Interviewer: The target is a DUF7673 domain-containing protein from Hyphomicrobiales. Its site is mostly helical, and the binder is a nanobody, numbered sequentially.

Target: MSAALFPSGVEAYGALARLLDVAITDTGQGRRCANFVLAWWNAGQNGGFDLSDLWNVDDRLTSDMTTVFAYVARTPGGTYPVDYRDEIERVIALHRPAAEAA

Starting binder: QVQLVESGGGLVQAGGSLRLSCAASGSVLSKNTVGWYRQAPGKQRELVAAIGAFGITVYADSVKGRFTISRDNAKNTVYLQMNSLKPGDTAVYYCNLLDYADDSFTDYWGQGTQVTVSS

Folding the sequences together gives this model.
């Protein structure tokens, strides 16, 4: 079974680290990486992820999103990136200022 | 023109320690997630540790508690401290980063450094 079908935790969280490197930037690709990560973190507060965004990021970012998606989908009982809360809160502050004010 | 160069490999007895270094030309290591991968003969390359631009670290279960990844931005170098080495850690170790900062999304790999752990 290839790593892409059943990614390990290190592969998934390595992919998350790379997505967060981009998500903290004030760019279009940064916003799309933030949309992906925040949909995982808490879509109810931060919105979902529009699949058309996959066509508007670099292929290496799409690969990382696919790795995280597969990991989340395959993890029994579900999982959240709780150890990355501080980094994710920085992403929220940059890309969701209206959510903070609400 | 960015090159990643691994060093610090060698032959070590089981239970021993090695520190691998990944040095970069240019300042790309401080801005990007850096991963250490390993590949044993006949096996697929696997990620063993990564360090993000924020300093967050991740480890494969097989090395957790034994390996420590760190970054020294002043030296533009990432380290992998490998303690309590086992014969199963024998592999060529590579460092890797994806440089998104220039919008070209360039994927850099070093040439690798051999680690051999004798029983």
């Amino acid at each position: 079974m290839s790593a892409a079908l059943f990614p390990s935790g290190v592969e998934a969280y390595g992919a998350l680290a790379r997505l967060l490197d981009v998500a903290i930037t004030d760019t279009g690709q940064g916003r799309r990486c933030a949309n992906f990560v925040l949909a995982w973190w808490n879509a109810g507060q931060n919105g979902g992820f529009d699949l058309s965004d996959l066509w508007n990021v670099d292929d290496r970012l799409t690969s990382d999103m696919t790795t995280v998606f597969a990991y989340v989908a395959r993890t029994p009982g579900g999982t959240y990136p709780v150890d990355y809360r501080d980094e994710i809160e920085r992403v929220i502050a940059l890309h969701r200022p209206a959510a903070e004010a609400a | 023109q960015v090159q990643l160069v691994e060093s610090g490999g060698g032959l070590v007895q089981a239970g021993g320690s090695l520190r691998l270094s990944c040095a970069a030309s240019g300042s790309v290591l401080s801005k990007n997630t850096v991963g250490w991968y390993r590949q044993a003969p006949g096996k697929q390359r696997e990620l063993v540790a990564a360090i993000g631009a924020f300093g967050i670290t991740v480890y494969a279960d097989s090395v957790k508690g034994r390996f420590t990844i760190s970054r020294d931005n002043a030296k533009n170098t990432v380290y992998l401290q490998m303690n309590s080495l086992k014969p199963g850690d024998t592999a060529v170790y590579y460092c890797n980063l994806l440089d998104y900062a220039d919008d070209s999304f360039t994927d850099y790999w070093g040439q690798g450094t051999q680690v051999t752990v004798s029983s």

What does the site offer?

Designer: A hydrophobic stretch, including Val10, Tyr13, Ala17 and Val22, with charged residues such as Arg18, Asp21, Arg60 and Glu87. All structures and outcomes here are computational estimates, never measured. Each mutant is compared with the baseline, the best design so far.

Interviewer: Take Ala53→Ser in CDR2 with Asp107→Glu in CDR3. Ala53's backbone hydrogen-bonds to target Asp21, and Asp107 grazes target Arg60. Does binding rise?

Designer: No, predicted binding stays flat. Ser53 also bonds to Asp21 and Glu107 remains peripheral, so the edits are dropped.

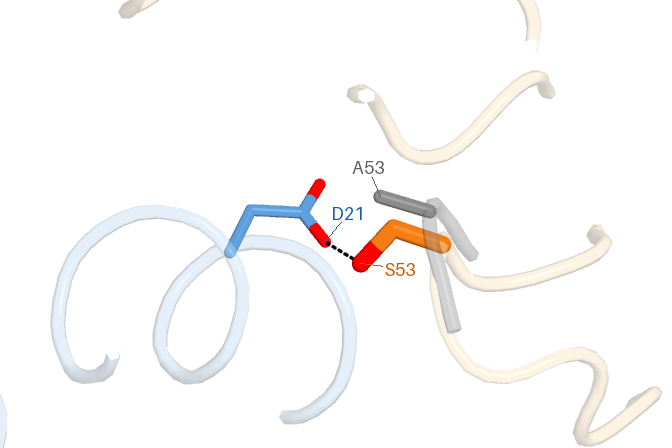
Ala53→Ser beside target Asp21, with the old side chain gray, the new one orange and target residues blue. These views use one predicted model apiece and draw its polar contacts as dashes; the text counts only contacts that most of the models share.

Interviewer: CDR2's Tyr59 just brushes target Val10. How does Tyr59→Ser affect the favourability of binding?

Designer: It is essentially unaffected in the model. Serine brushes Val10 too, suggesting the ring contributes little.

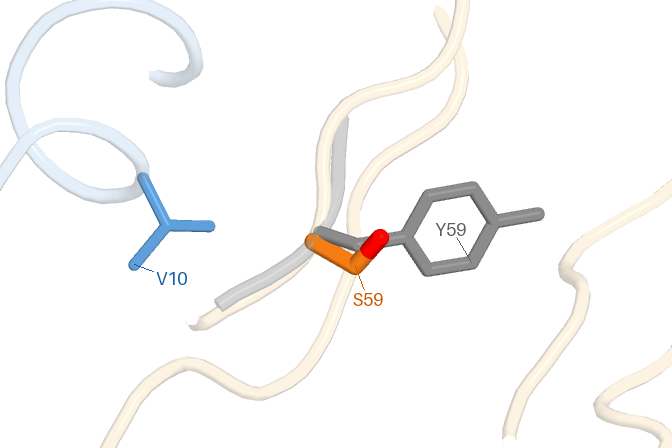
Tyr59→Ser beside target Val10.

Interviewer: CDR2's Val58 rests on target Val10 and Tyr13. CDR3's Phe105 lies against target Gln29, Asp58 and Leu61, its backbone bonding to Arg60. After Val58→Asp and Phe105→Trp, how well does it bind?

Designer: Probably far less well, and no reliable pose emerges. A charge on a hydrophobic patch or an oversized ring could be responsible.

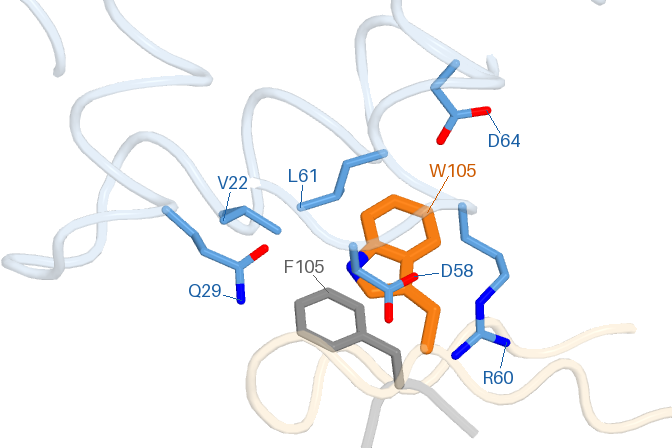
Phe105→Trp overlaid on the baseline pose, near target Val22, Gln29, Asp58, Arg60 and Leu61.

Interviewer: True or false: Val58→Asn alone, at that Val10 and Tyr13 contact, weakens binding.

Designer: True, predicted binding is much weaker, with no dependable pose. Asparagine is close to valine in size, so the patch probably objects to its polarity.

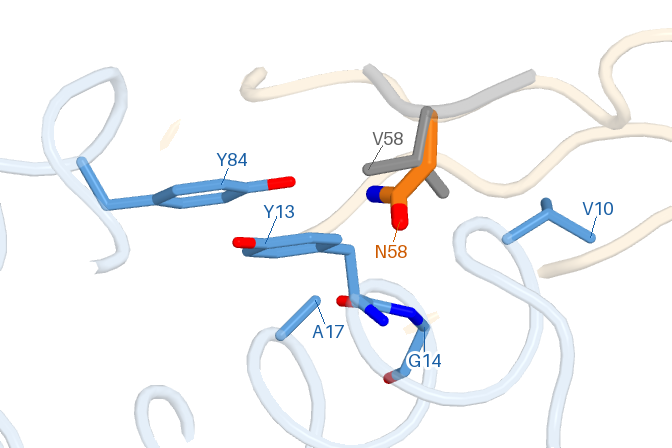
Val58→Asn overlaid on the baseline pose, near target Val10, Tyr13 and Gly14.

Interviewer: CDR3's Tyr100 touches target Asp21, Val22 and Thr25 and bonds to Asp21's backbone. Would you expect Tyr100→Leu, with Tyr59→Asn near target Val10, to destabilise the complex?

Designer: Yes, it is likely destabilised. Leu100 meets target Arg18, Val22 and Leu61, while Asn59 stays marginal. Losing the polar ring may matter, though neither edit is isolated.

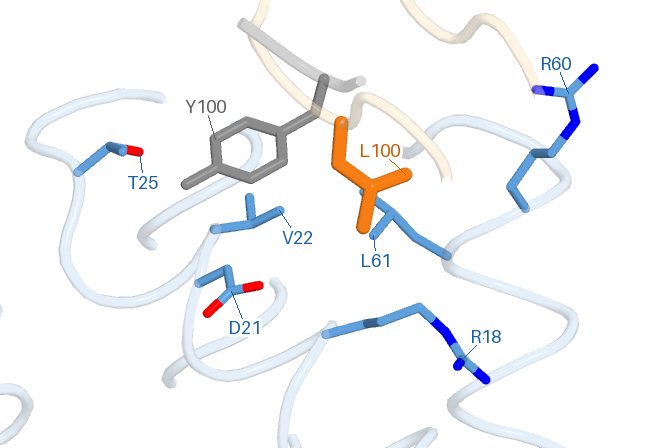
Tyr100→Leu among target Arg18, Asp21, Val22, Thr25 and Leu61.

Interviewer: CDR2's Gly52 skims target Ala17 and Asp21, and Asp107 skims Arg60. How does the Gly52→Pro, Asp107→Ser mutant compare?

Designer: It is predicted to bind more weakly. Yet Pro52 presses on Ala17, binder Gly55 bonds to target Glu87, and binder Ile56 reaches target Asp83; Ser107 stays peripheral. These gains don't explain the decline, though proline might strain the loop.

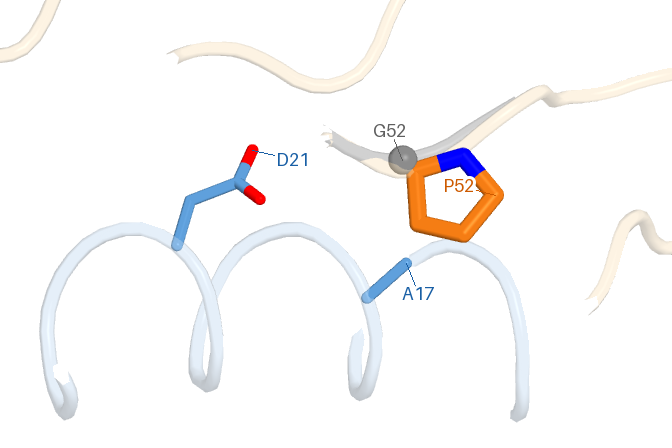
Gly52→Pro beside target Ala17 and Asp21.

Interviewer: Val58 sits on target Val10 and Tyr13, and CDR3's Leu98 on target Arg60. Does binding rise after Val58→Ile and Leu98→Gln?

Designer: No, predicted binding falls sharply and the pose is uncertain. Isoleucine may crowd the helix, or glutamine may replace leucine's packing poorly.

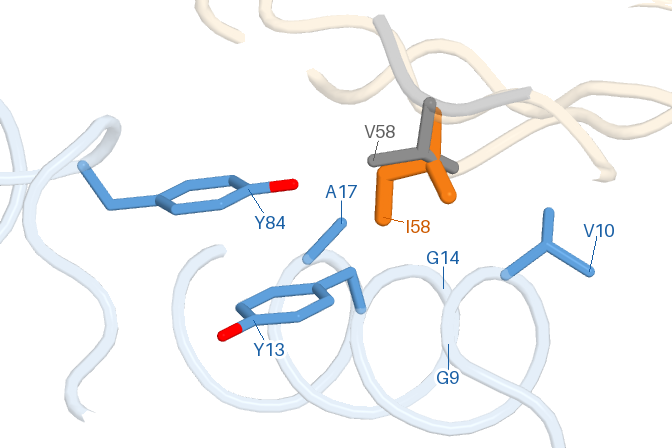
Val58→Ile overlaid on the baseline pose, near target Val10, Tyr13 and Gly14.

Interviewer: CDR1's Thr33 nestles against target Ala17 and Arg18, hydrogen-bonding to Asp21 and Ala17's backbone. What does Thr33→Tyr do to favourability, alongside Phe105→Asp at target Gln29, Asp58 and Leu61?

Designer: Computed favourability drops steeply, leaving no trustworthy pose. Tyrosine may not fit threonine's space, and aspartate could repel target Asp58.

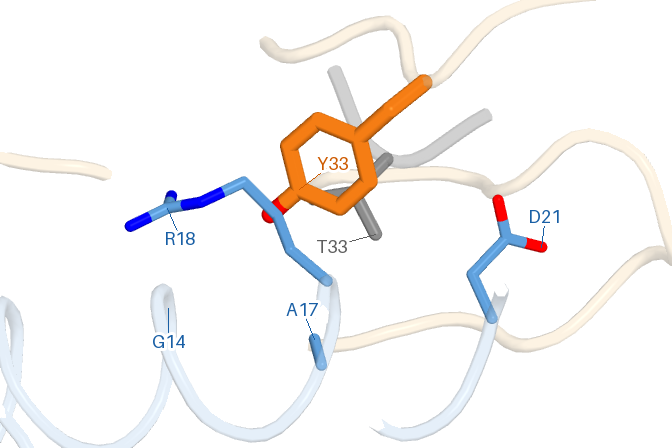
Thr33→Tyr near target Gly14, Ala17, Arg18 and Asp21.

Interviewer: Thr33→Leu changes the same hydrogen-bonding residue, and Ser104→His a CDR3 residue grazing target Asp58 and Arg60. How well does this mutant bind?

Designer: Probably much less well, again without a credible pose. Leucine has no hydroxyl to offer, a plausible cause, although histidine may contribute.

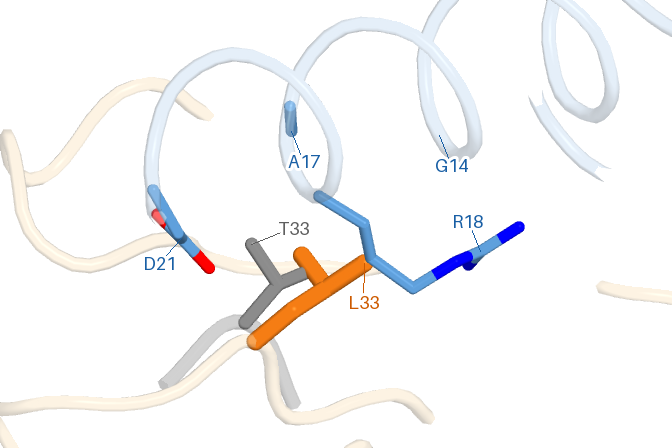
Thr33→Leu overlaid on the baseline pose, near target Ala17, Arg18 and Asp21.

Interviewer: CDR2's Phe54 contacts target Ile24, Glu87 and Arg90, while Val58 contacts Val10 and Tyr13. True or false: Phe54→Ile with Val58→Ala weakens binding.

Designer: False, predicted binding strengthens, and this becomes the baseline. Ile54 keeps Ile24 and Glu87, and Ala58 keeps both partners. Binder Ile56 gains target Ala17 and Leu20, and Thr33 bonds to target Arg18's backbone. Smaller hydrophobic side chains may let CDR2 settle closer, though the credit can't be divided.

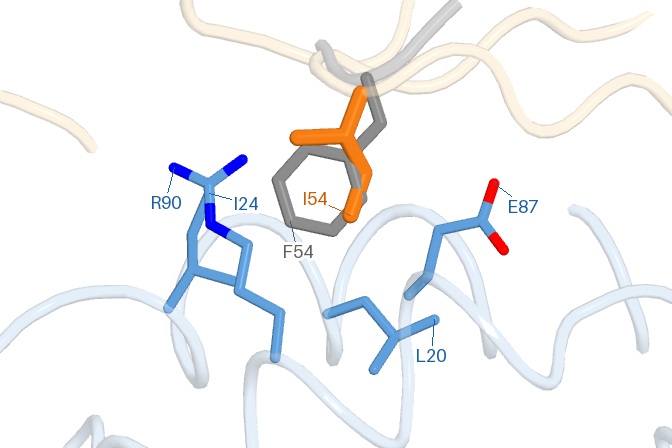
Phe54→Ile among target Leu20, Ile24, Glu87 and Arg90.

Interviewer: In CDR3, Asp103 lightly touches target Gln29, and Thr106 target Arg60. Would Asp103→Asn with Thr106→Val destabilise the complex?

Designer: No, stability likely stays the same. Asn103 also brushes target Thr27, but both positions seem too peripheral to matter. The baseline stands.

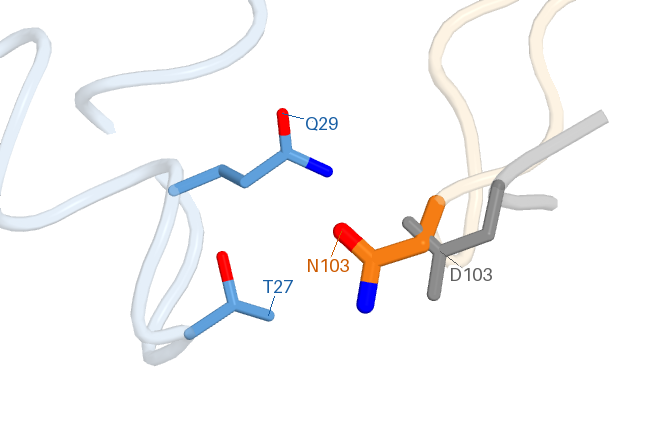
Asp103→Asn near target Thr27 and Gln29.

Interviewer: In this baseline, Tyr100 lies against target Arg18, Val22 and Leu61 and bonds to Asp64. How does Tyr100→Arg compare, with Asp103→Ile near target Gln29?

Designer: It binds more weakly in the model. Arg100 touches target Asp21 and Val22 and bonds to Asp21's backbone, Ile103 grazes target Asp58, and binder Ile56 loses Leu20. Arginine may sit uneasily near the target's own arginines.

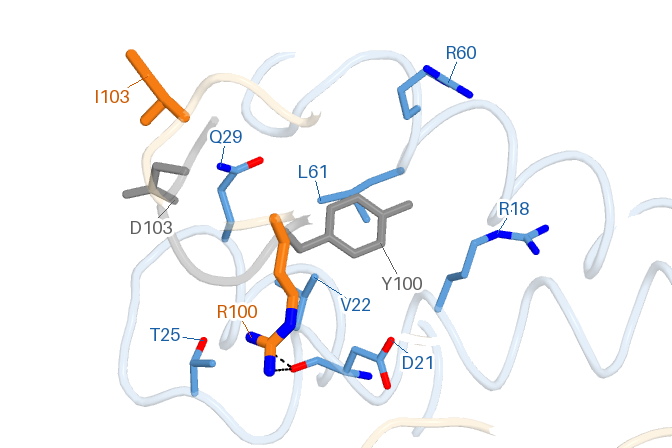
Tyr100→Arg and Asp103→Ile near target Arg18, Asp21, Val22, Gln29 and Arg60.

Interviewer: Does binding rise after Gly52→Phe, just next to target Ala17 and Asp21, with Tyr100→Thr at Arg18, Val22 and Leu61?

Designer: No, it is predicted to fall greatly, with no settled pose. Phenylalanine may lack room, and threonine may leave a gap.

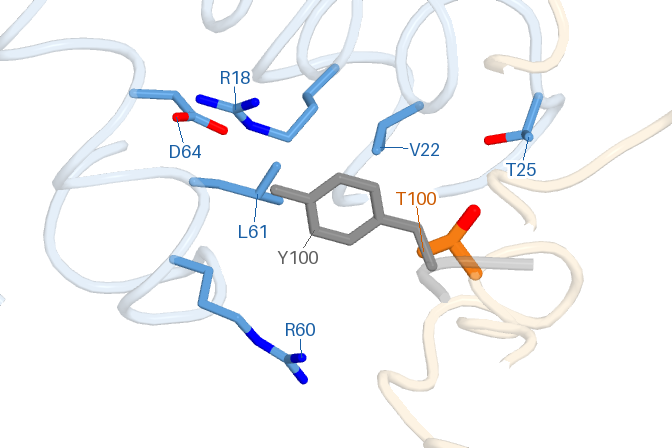
Tyr100→Thr near target Arg18, Val22, Leu61 and Asp64.

Interviewer: Tyr100→His changes that same contact, while Asp107→Glu changes a residue now without a steady partner. How is favourability affected?

Designer: It goes up in the prediction, and both edits join the baseline. His100 rests on target Asp21 and Val22, binder Leu98 gains target Arg18, and Phe105 gains Val22. Glu107 has no steady contact, so I suspect the compact polar ring helps CDR3 fit, but it isn't isolated.

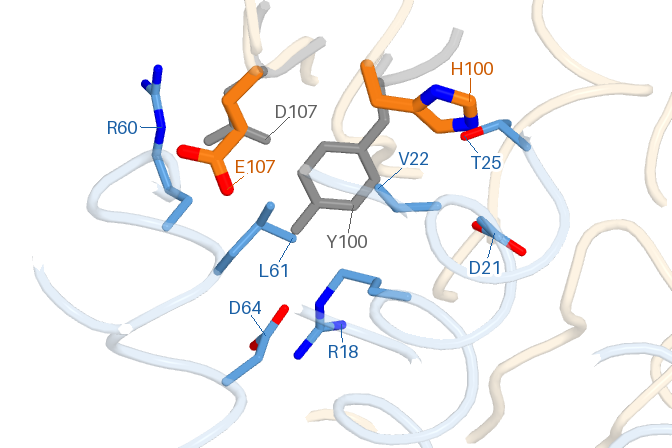
Tyr100→His and Asp107→Glu, with target Arg18, Asp21, Val22 and Arg60.

Interviewer: CDR2's Ile56 touches target Ala17, Leu20, Tyr84 and Glu87. After Ile56→Met alone, how well does it bind?

Designer: Probably better, and it becomes the baseline. Met56 trades Leu20 for target Tyr13 and Leu16, while binder Ile54 gains target Arg90. The long, flexible side chain seems to reach further into this hydrophobic groove.

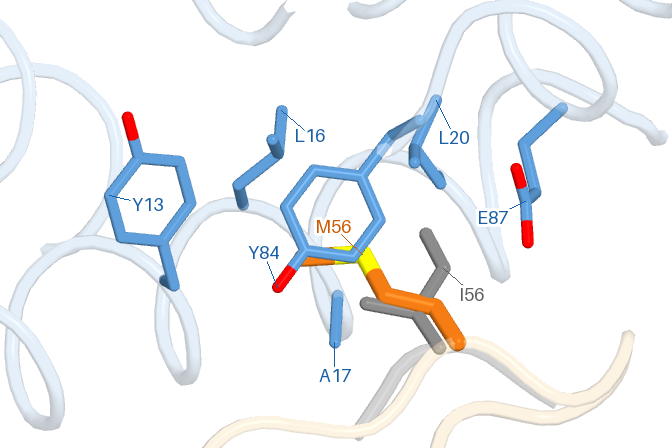
Ile56→Met among target Tyr13, Leu16, Ala17, Leu20, Tyr84 and Glu87.

Interviewer: Ile54 meets target Ile24, Glu87 and Arg90, and Leu98 meets target Arg18 and Arg60. True or false: Ile54→Trp with Leu98→Lys weakens binding.

Designer: True, predicted binding weakens. Trp54 loses Glu87, Lys98 sits close to the positive Arg18, and binder Phe105 loses target Gln29. Charge repulsion is plausible, and tryptophan's bulk may add to it.

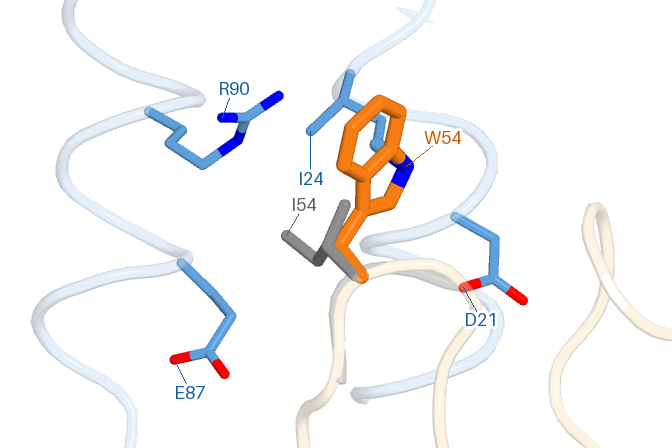
Ile54→Trp near target Asp21, Ile24, Glu87 and Arg90.

Interviewer: Thr33 bonds to target Asp21 and the backbones of Ala17 and Arg18, while Glu107 grazes Arg60. Would Thr33→Glu with Glu107→Gln destabilise the complex?

Designer: Yes, it is likely much less stable, and no convincing pose appears. Glutamate probably disrupts those bonds and repels Asp21, though the other edit can't be excluded.

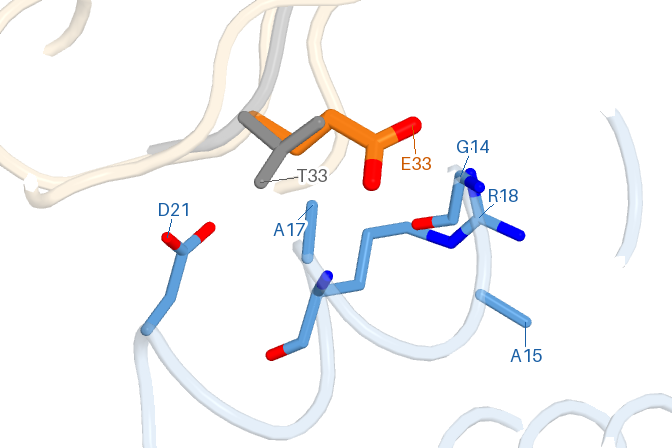
Thr33→Glu overlaid on the baseline pose, near target Ala17, Arg18 and Asp21.

Interviewer: In CDR2, Thr57's backbone bonds to target Tyr84, and Ala58 touches target Tyr13. How does Thr57→Phe with Ala58→Trp compare?

Designer: It is predicted to bind far more weakly, without a reliable pose. The added rings probably crowd the target's surface.

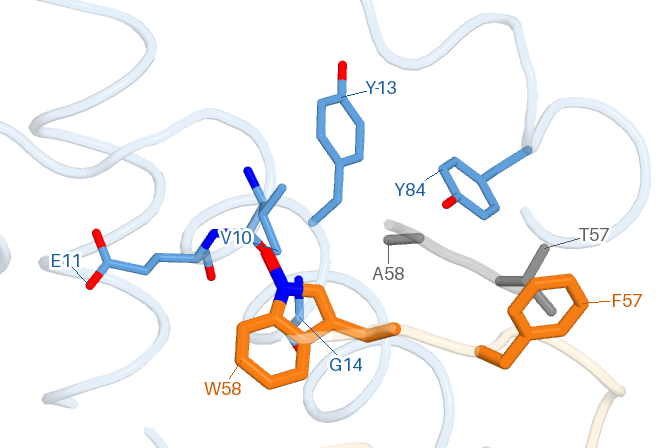
Ala58→Trp and Thr57→Phe near target Val10, Tyr13, Gly14 and Tyr84.

Interviewer: Tyr59 brushes target Val10, and Asp103 target Gln29. Does binding rise after Tyr59→Phe and Asp103→Arg?

Designer: No, predicted binding stays flat. Phe59 still brushes Val10 and Arg103 only grazes target Asp58, apparently too lightly to matter.

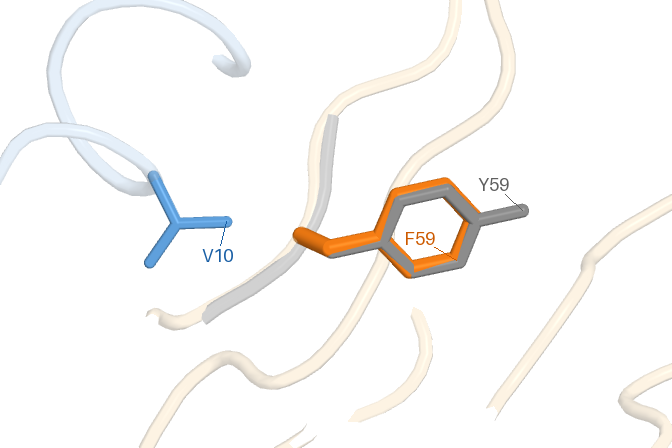
Tyr59→Phe beside target Val10.

Interviewer: Which design is best overall?

Designer: The one carrying Phe54→Ile, Ile56→Met, Val58→Ala, Tyr100→His and Asp107→Glu. It is predicted to bind far better than the start, with a confidently modelled interface.

Final binder: QVQLVESGGGLVQAGGSLRLSCAASGSVLSKNTVGWYRQAPGKQRELVAAIGAIGMTAYADSVKGRFTISRDNAKNTVYLQMNSLKPGDTAVYYCNLLDHADDSFTEYWGQGTQVTVSS

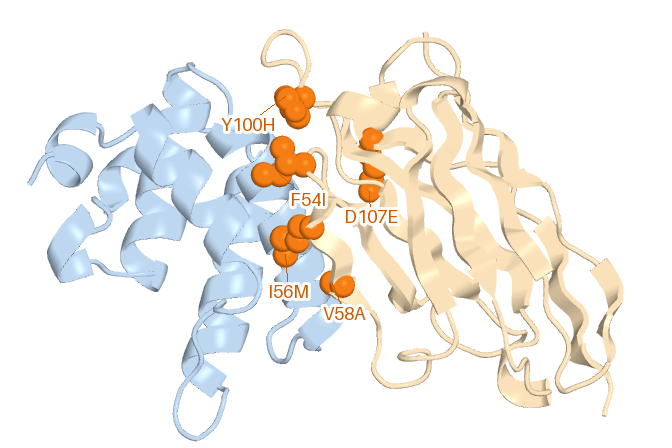
The final complex, with the target pale blue, the binder pale orange and changed side chains as orange spheres.

Interviewer: What does this target want from a binder?

Designer: The predictions favor a small hydroxyl-bearing residue, Thr33, against target Ala17, Arg18 and Asp21. In CDR2 they favor fitted hydrophobic side chains: Ile54 on target Ile24, flexible Met56 between Tyr13 and Tyr84, and small Ala58 on Tyr13. In CDR3 they favor uncharged Leu98 by the target's arginines, a compact polar ring at 100 by Asp21 and Val22, and Phe105 against Val22 and Leu61. Binder positions 59, 103, 106 and 107 appear more tolerant.

They disfavor polarity or bulk at binder position 58, replacing Gly52 or Thr33, and positive charge near target Arg18. Most of these lessons rest on paired edits; the clearest single-edit evidence is for methionine at 56 and against asparagine at 58.